Antibody Fv substitutions against a pyridoxamine 5'-phosphate oxidase family protein

The target, from Kribbella qitaiheensis: MRPRSPEVRKQDVLKRLDEDVDAWVSTSSADGTPYLMPLSFLWDGETLLFSTAASNPTSLNLQSNGLAHVALDHTRDVVIFSATAETLHVDDLPPGAADTFALKTGFDPRRATALYLYFRLTPTTLQSWQEANELPGRTLMKNNTWLV

The starting Fv, with VH and VL each numbered sequentially: VH: QVQLQQSDAELVKPGASVKISCKASGYTSNYLSMHWAKQKPEQGLEWIGYIDQLYDYEKYNEKFKGKATLTADKSSSTAYMQLNSLTSEDSAVYFCKRYQFDHWGQGTTLTVSS VL: DIQMTQSPASLSVSVGETVTITCRASENIQNLLAWYQQKQGKSPQLLVYAAGNLFDGVPSRFSGSGSGTQYSLKINSLQSEDFGSYYCQHYKSAVRTFGGGTRLEIK

Here is the predicted structure of the unmutated complex.
């Protein structure tokens, strides 16, 4: 069985970013303590927009260092990437972006009783593979640049 | 080893304009977001605004609307702040930083002499 | 815009003393407040974010507290490297105003 070409893998990744609602987001505190949460997101073709309550550990970690590692679902169809994050208030978003987020994810942070922040994650290094024969060439993005 | 390198100090006359640059290097992302702040000698910091090149969006402190214009050049990873119609009140050190809590640039001293 | 009122404007203290600096916001900022330290001739450096969270590498003698409109930075057992200026900044809204600053000087 031949591995998928890098071009096919990139297209499969982009399709999942458009279609998936949730991803696993790993963050760390200043002392390196990891924290892992599933969060809903919106992919805009270049970045992922996430939202969580301002006091939650994910939010505090991202506010501190802006570093995340993200995994899409399915450990046998792997998409994982490192990302840098910017903390955004809803007023930092362009018109309509909060509505698009709410529509895509099914959750509107603006209506929550707790204060929510938005986090724009920019992927830096991305890997994708399905079987062991795809481990060579699994890196599809480096330094925020597609290698394909 | 992220760095923000600002342009050199400026000495200008009242009524002129100046353009301060802030070049980002060592970052793993090509998208440029930049915040700017002003600090007069022995006075506090004032937030001027930010530019978000990905969202094509600028936000200004109301006090600086018309005084400051923020731009960016993605290809050189450089952000710019133009200050217009300079007066002695614009004499200050100006700082940039890329993210909310990123480290700051080294500052650019602007002196407007009468 | 949300106004930040910081006090005192200056403070003269000795090494080993405990210092408290306060900031009052003109409206509830829901703990979205940062504290910065600035040494003369240097850029500001983050000490505290989200009102009470120490930034990486900041000594435990610093602590932030508060809620709503009232916030404080406390320095226990002041060290010689702690002299300089201190600023609060809210980030509750897109316009992220600073407090007026506190100059901390050797007595």

All structures and effects described here come from computation, and none was measured in an experiment.

What happens when the starting Fv takes VH Ser33→Tyr?

Prediction: Computed binding goes down sharply. Ser33 hydrogen-bonds to target Glu86, whereas the mutant cannot be placed on the target with confidence. The ring may be too bulky here, though no reliable structure confirms that. The starting Fv remains the parent sequence, the best so far, against which each mutant is compared.

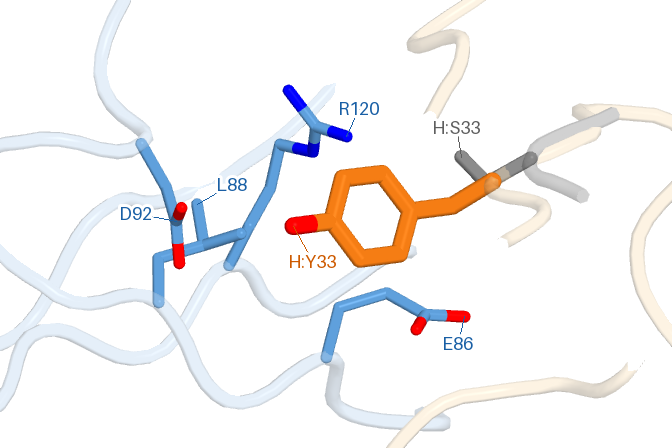
VH Ser33→Tyr near target Glu86 and Arg120, with the old side chain in gray, the new in orange and target residues in blue. Here and below, any dashes link polar atoms that lie close in one sampled model; the text counts only contacts that most of the models share.

What does a hydroxyl do in CDR-L3, with VL Ala94→Ser?

Prediction: Computed binding goes up. Both residues only graze target Asp91 and Asp92. Elsewhere, VH Ser29, Tyr57 and Tyr99 gain contacts with target Asn144, Asp92 and Thr87, respectively, while VL Phe55 loosens from target Ser64. Serine may suit the acidic loop's surroundings, but its own contacts do not explain the gain. This mutant becomes the parent sequence.

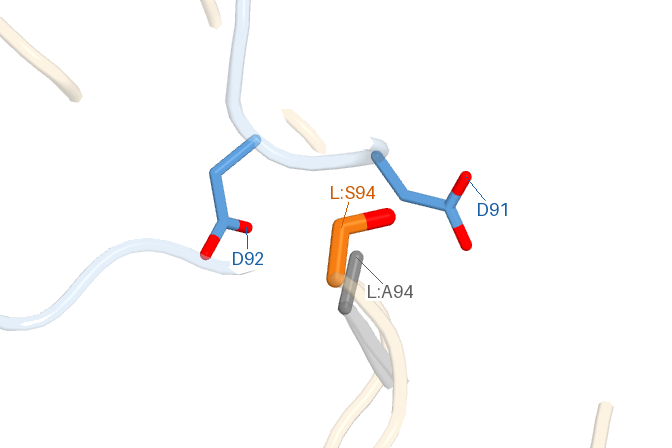
VL Ala94→Ser beside target Asp91 and Asp92.

How does CDR-H2 respond to VH Leu54→Ser?

Prediction: There is a large drop in computed binding. Leucine packs against target Glu46, Thr47 and Arg120, while serine only brushes Arg120. Neighboring VH Tyr55 also loses target Leu88 and Leu93, although VH Tyr57 gains Pro94 and Pro95. Serine is probably too short to fill the space, and Leu54 stays.

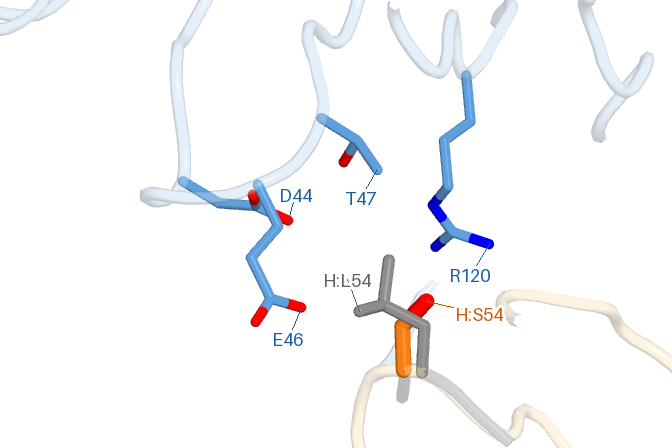
VH Leu54→Ser with target Glu46, Thr47 and Arg120.

What if an amide replaces the recently added hydroxyl, in VL Ser94→Asn?

Prediction: Computed binding goes down steeply. Serine sits at the edge of target Asp91 and Asp92, and asparagine yields no trustworthy model of the complex. Since alanine and serine both fit, this position may have room only for a small residue. Ser94 is kept.

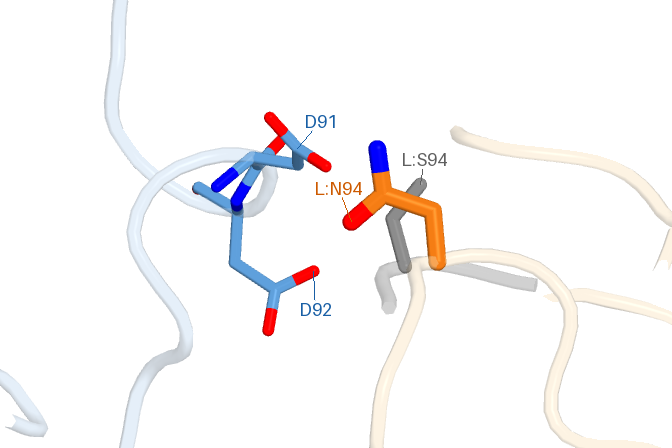
VL Ser94→Asn next to target Asp91 and Asp92.

What comes of putting a charge in CDR-L2, with VL Phe55→Glu?

Prediction: Down goes computed binding. Either side chain makes only marginal contact with target Ser64, but VH Ser29 loses target Asn144 and VH Leu54 loses target Glu46. The ring may help support the Fv itself, since the local contacts offer no explanation. The parent sequence keeps Phe55.

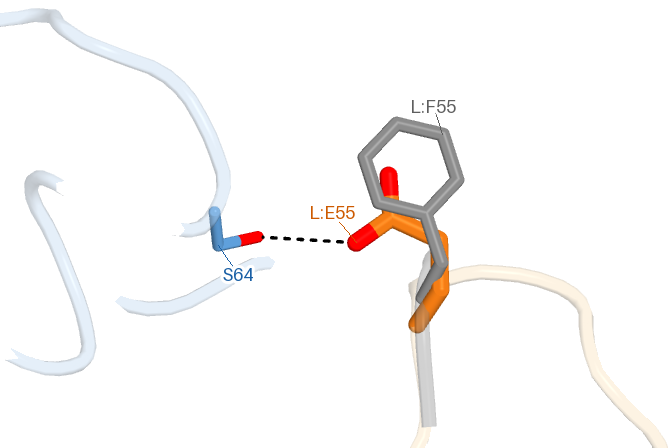
VL Phe55→Glu near target Ser64.

How does a basic side chain fare in VH Tyr55→Arg?

Prediction: Computed binding goes down. Tyrosine lies against target Leu88, Leu93, Pro94 and Arg120. Arginine keeps the last two and adds a salt bridge to target Asp44 and a hydrogen bond to Thr47. However, it gives up both leucines and brings its positive charge close to Arg120. The new polar bonds apparently cannot repay those costs, so Tyr55 remains.

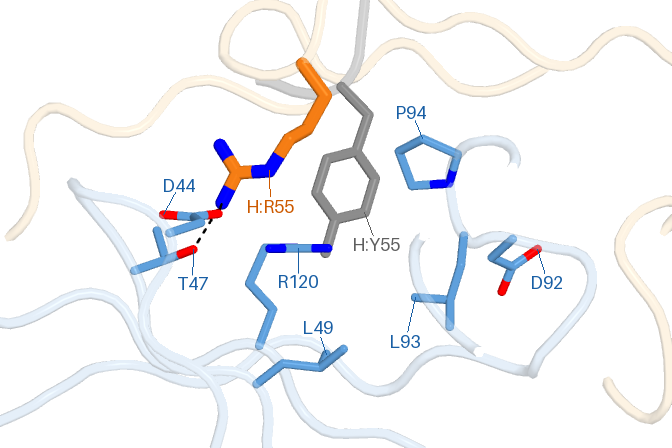
VH Tyr55→Arg among target Asp44, Thr47, Leu93, Pro94 and Arg120.

What is the effect of VL Tyr91→Pro in CDR-L3?

Prediction: The mutant's computed binding falls a long way. Tyrosine hydrogen-bonds to target Gln63, while proline makes no lasting contact. A few contacts form elsewhere, but VH Tyr55 slips off target Leu88 and Leu93. The missing bond probably matters, and proline may also distort the loop. The substitution is dropped.

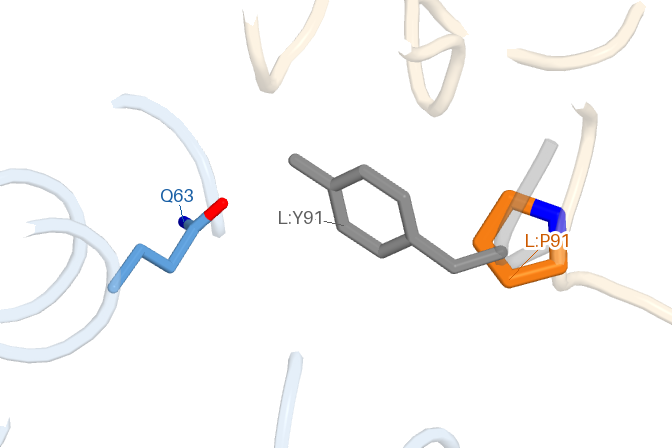
VL Tyr91→Pro and target Gln63.

What does a hydroxyl on a CDR-H3 ring do, in VH Phe101→Tyr?

Prediction: This sends computed binding up. In the parent sequence, phenylalanine scarcely reaches target Gln63. Tyrosine packs against target Asn65 and Gly66 and hydrogen-bonds to the Gly66 backbone, which glycine's lack of a side chain leaves accessible. That anchor seems to outweigh the loss of the three VH contacts that came with VL Ser94. Tyr101 is carried forward.

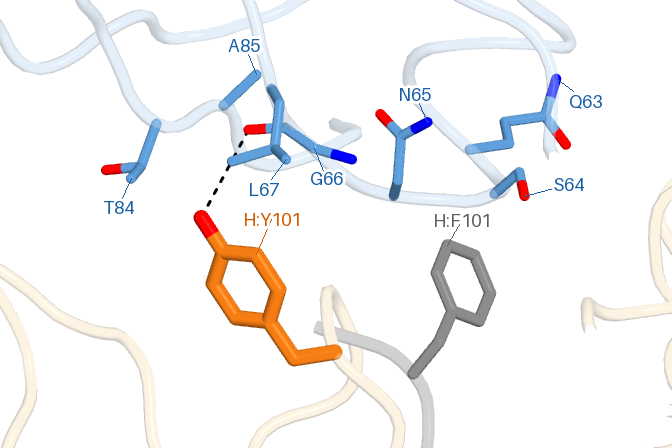
VH Phe101→Tyr beside target Gln63, Asn65 and Gly66.

And a flexible, nonpolar side chain, as in VH Tyr55→Met?

Prediction: Computed binding goes far down. Of tyrosine's partners on the target, Leu88, Leu93, Pro94 and Arg120, methionine retains only Pro94. Like arginine, it loses both leucines, which suggests that this patch needs a broad ring and that hydrophobicity alone is not enough. Tyr55 stays.

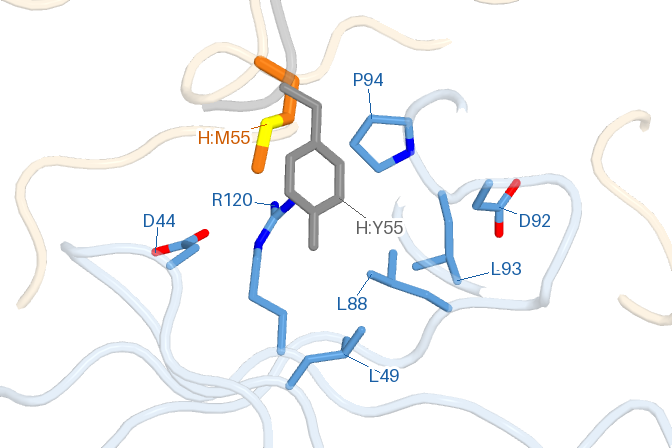
VH Tyr55→Met with target Leu88, Leu93, Pro94 and Arg120.

What about the framework substitution VL Tyr49→Asn?

Prediction: With asparagine, computed binding goes down. Tyrosine covers Leu60, Gln63 and Ser64 on a target helix and hydrogen-bonds to the Leu60 backbone. Asparagine offers only a hydrogen bond to the Gln63 backbone. VH Gln100 gains a bond to that backbone too, but VL Asn53 and Asp56 lose target Leu60 and Ala30, respectively. The ring's packing appears hard to replace, and Tyr49 is retained.

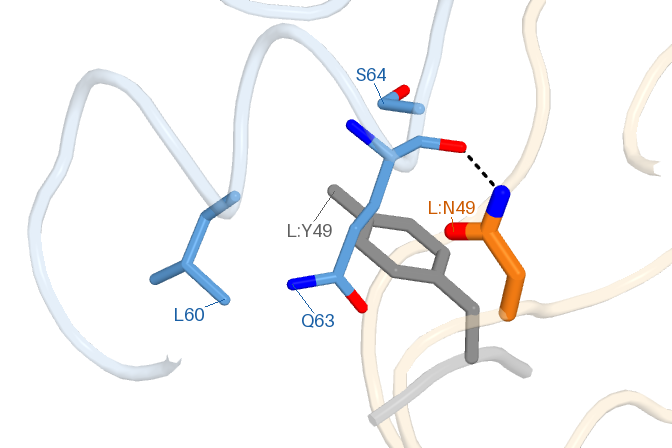
VL Tyr49→Asn against target Leu60, Gln63 and Ser64.

What follows from shortening a CDR-H1 side chain, with VH Leu32→Val?

Prediction: Computed binding is essentially unchanged. Both hydrophobic residues lie at the fringe of target Glu86, so there is probably little to gain or lose. The parent sequence stands.

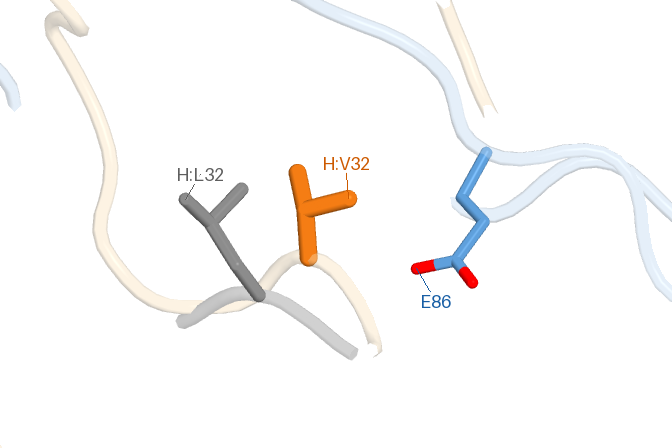
VH Leu32→Val near target Glu86.

What does an acid do in CDR-L3, with VL Ser93→Asp?

Prediction: Computed binding holds about level. Serine and aspartate alike hardly touch target His89 and Asp91, perhaps too lightly for the charge to matter. VH Tyr57 gains a contact with target Asp92, while VH Leu54 loses one with Glu46. Ser93 is kept.

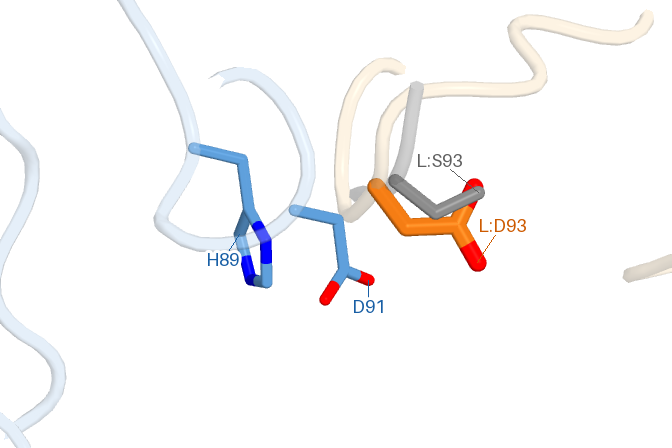
VL Ser93→Asp beside target His89 and Asp91.

One position earlier, how does VL Lys92→Asn fare?

Prediction: Here computed binding goes up. Lysine hydrogen-bonds to target His89 through its own backbone. Asparagine preserves that bond and adds another from its side chain. The short amide seems well placed to pair with histidine, and this mutant becomes the parent sequence.

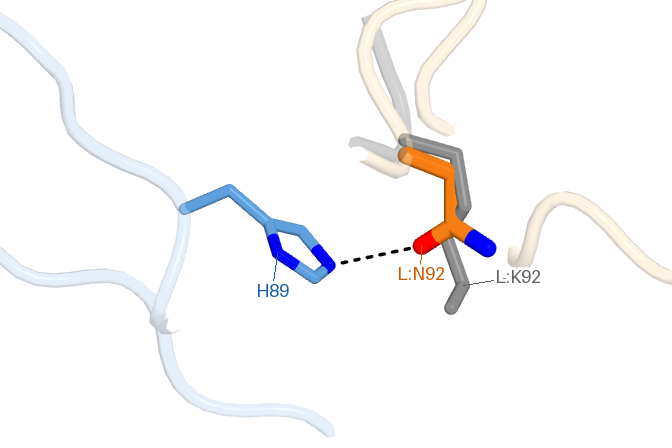
VL Lys92→Asn with target His89.

What happens when a branch moves, in VH Leu54→Ile?

Prediction: Computed binding barely shifts. Isoleucine gives up leucine's contact with target Glu46 but still packs on Thr47 and Arg120. Unlike serine, it apparently has enough bulk for the site. Leu54 remains.

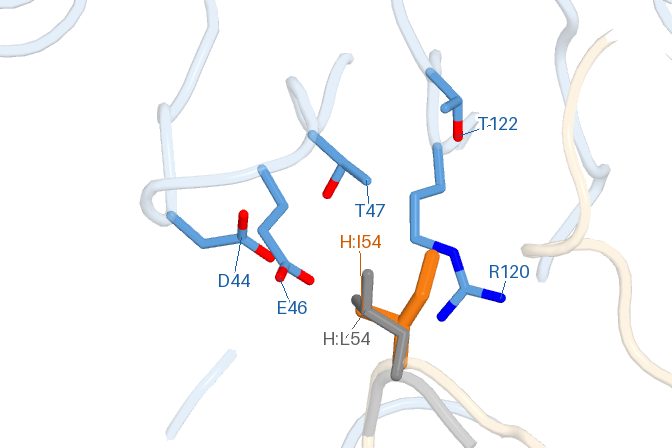
VH Leu54→Ile among target Glu46, Thr47 and Arg120.

What is the result of removing a CDR-H3 ring, with VH Tyr99→Val?

Prediction: No real change appears in computed binding. Tyr99 touched the target in earlier designs but has no stable contact in the present parent sequence, and valine has none either. VH Thr28 picks up target Thr124 without evident benefit, and the substitution is left out.

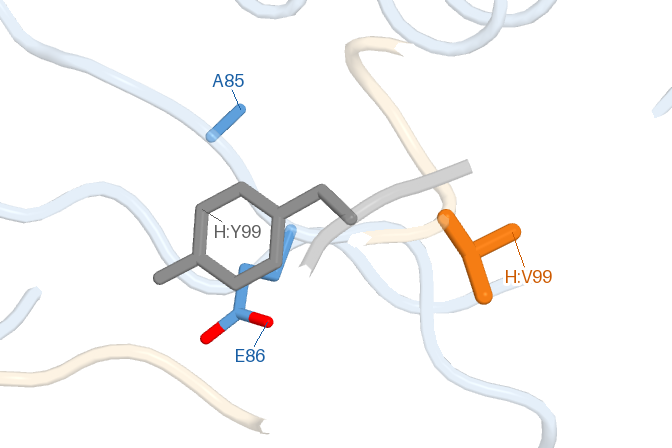
VH Tyr99→Val near target Ala85 and Glu86.

What does deleting a CDR-H2 hydroxyl do, in VH Tyr57→Phe?

Prediction: Computed binding stays about where it was. Tyrosine hydrogen-bonds to the backbone of target Asp92, whereas phenylalanine packs against Pro94, and VH Thr28 again meets target Thr124. The packing may offset the lost bond. Tyr57 is retained.

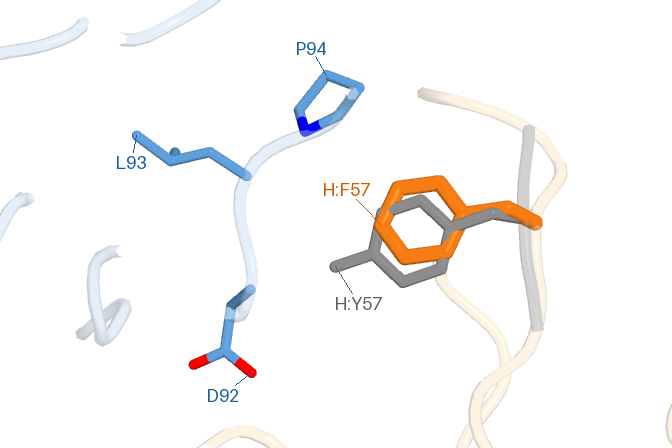
VH Tyr57→Phe beside target Asp92, Leu93 and Pro94.

How does an aromatic side chain behave in VH Leu54→Tyr?

Prediction: Computed binding goes neither up nor down appreciably. Tyrosine keeps leucine's packing on target Glu46, Thr47 and Arg120, extends it to Asp44, and hydrogen-bonds to Asp44 and Thr47. VH Tyr31 also gains a bond to target Glu46. Once the space is filled, extra polar bonds seem to add little, perhaps because they only replace bonds to water. Leu54 stays.

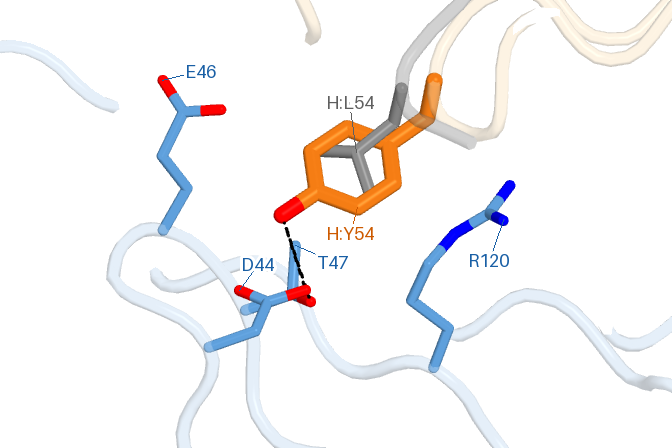
VH Leu54→Tyr with target Asp44, Glu46, Thr47 and Arg120.

The best design overall carries VL Ala94→Ser + VH Phe101→Tyr + VL Lys92→Asn. Its computed binding is far above that of the starting Fv, and its interface is modelled with confidence.

Its sequence is: VH: QVQLQQSDAELVKPGASVKISCKASGYTSNYLSMHWAKQKPEQGLEWIGYIDQLYDYEKYNEKFKGKATLTADKSSSTAYMQLNSLTSEDSAVYFCKRYQYDHWGQGTTLTVSS VL: DIQMTQSPASLSVSVGETVTITCRASENIQNLLAWYQQKQGKSPQLLVYAAGNLFDGVPSRFSGSGSGTQYSLKINSLQSEDFGSYYCQHYNSSVRTFGGGTRLEIK

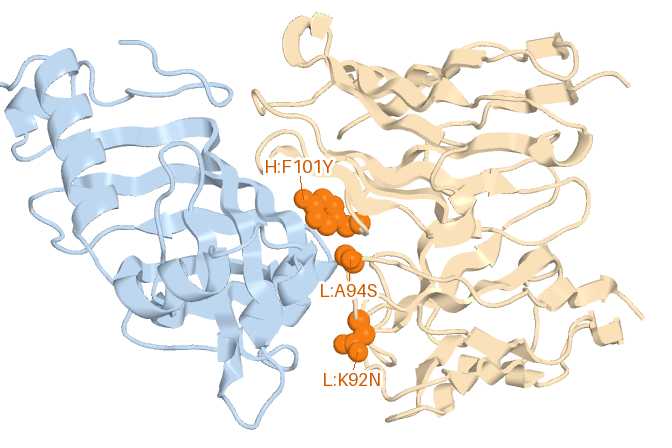
The whole final complex, with the target in pale blue, the Fv in pale orange and the side chains that differ from the start as orange spheres.

So what does this target want from a binder? The predictions favor tyrosine at VH 55, covering target Leu88, Leu93, Pro94 and Arg120, with a sizeable neighbor at VH 54, where leucine, isoleucine and tyrosine all serve. Around the target helix, they favor tyrosine at VL 49 for packing on Leu60, Gln63 and Ser64, at VL 91 for a bond to Gln63, and at VH 101 to reach the adjoining Asn65 and Gly66. In CDR-L3, they favor asparagine at VL 92, facing target His89, and a small serine at VL 94, which packs on target Asp91 in the final model.

That model also holds salt bridges from VH Asp52 to target Arg120 and from VL Arg96 to target Asp92, along with VL Gln30 and Leu32 against target Leu115, though none of these positions was varied. VH 32, 57 and 99 and VL 93 tolerate the substitutions tried.

The predictions argue against tyrosine at VH 33, asparagine at VL 94, serine at VH 54, and giving up the rings at VH 55, VL 49, VL 55 or VL 91. New polar bonds are expected to help when they add to a residue's existing fit, and to fall short when they come at the cost of aromatic packing.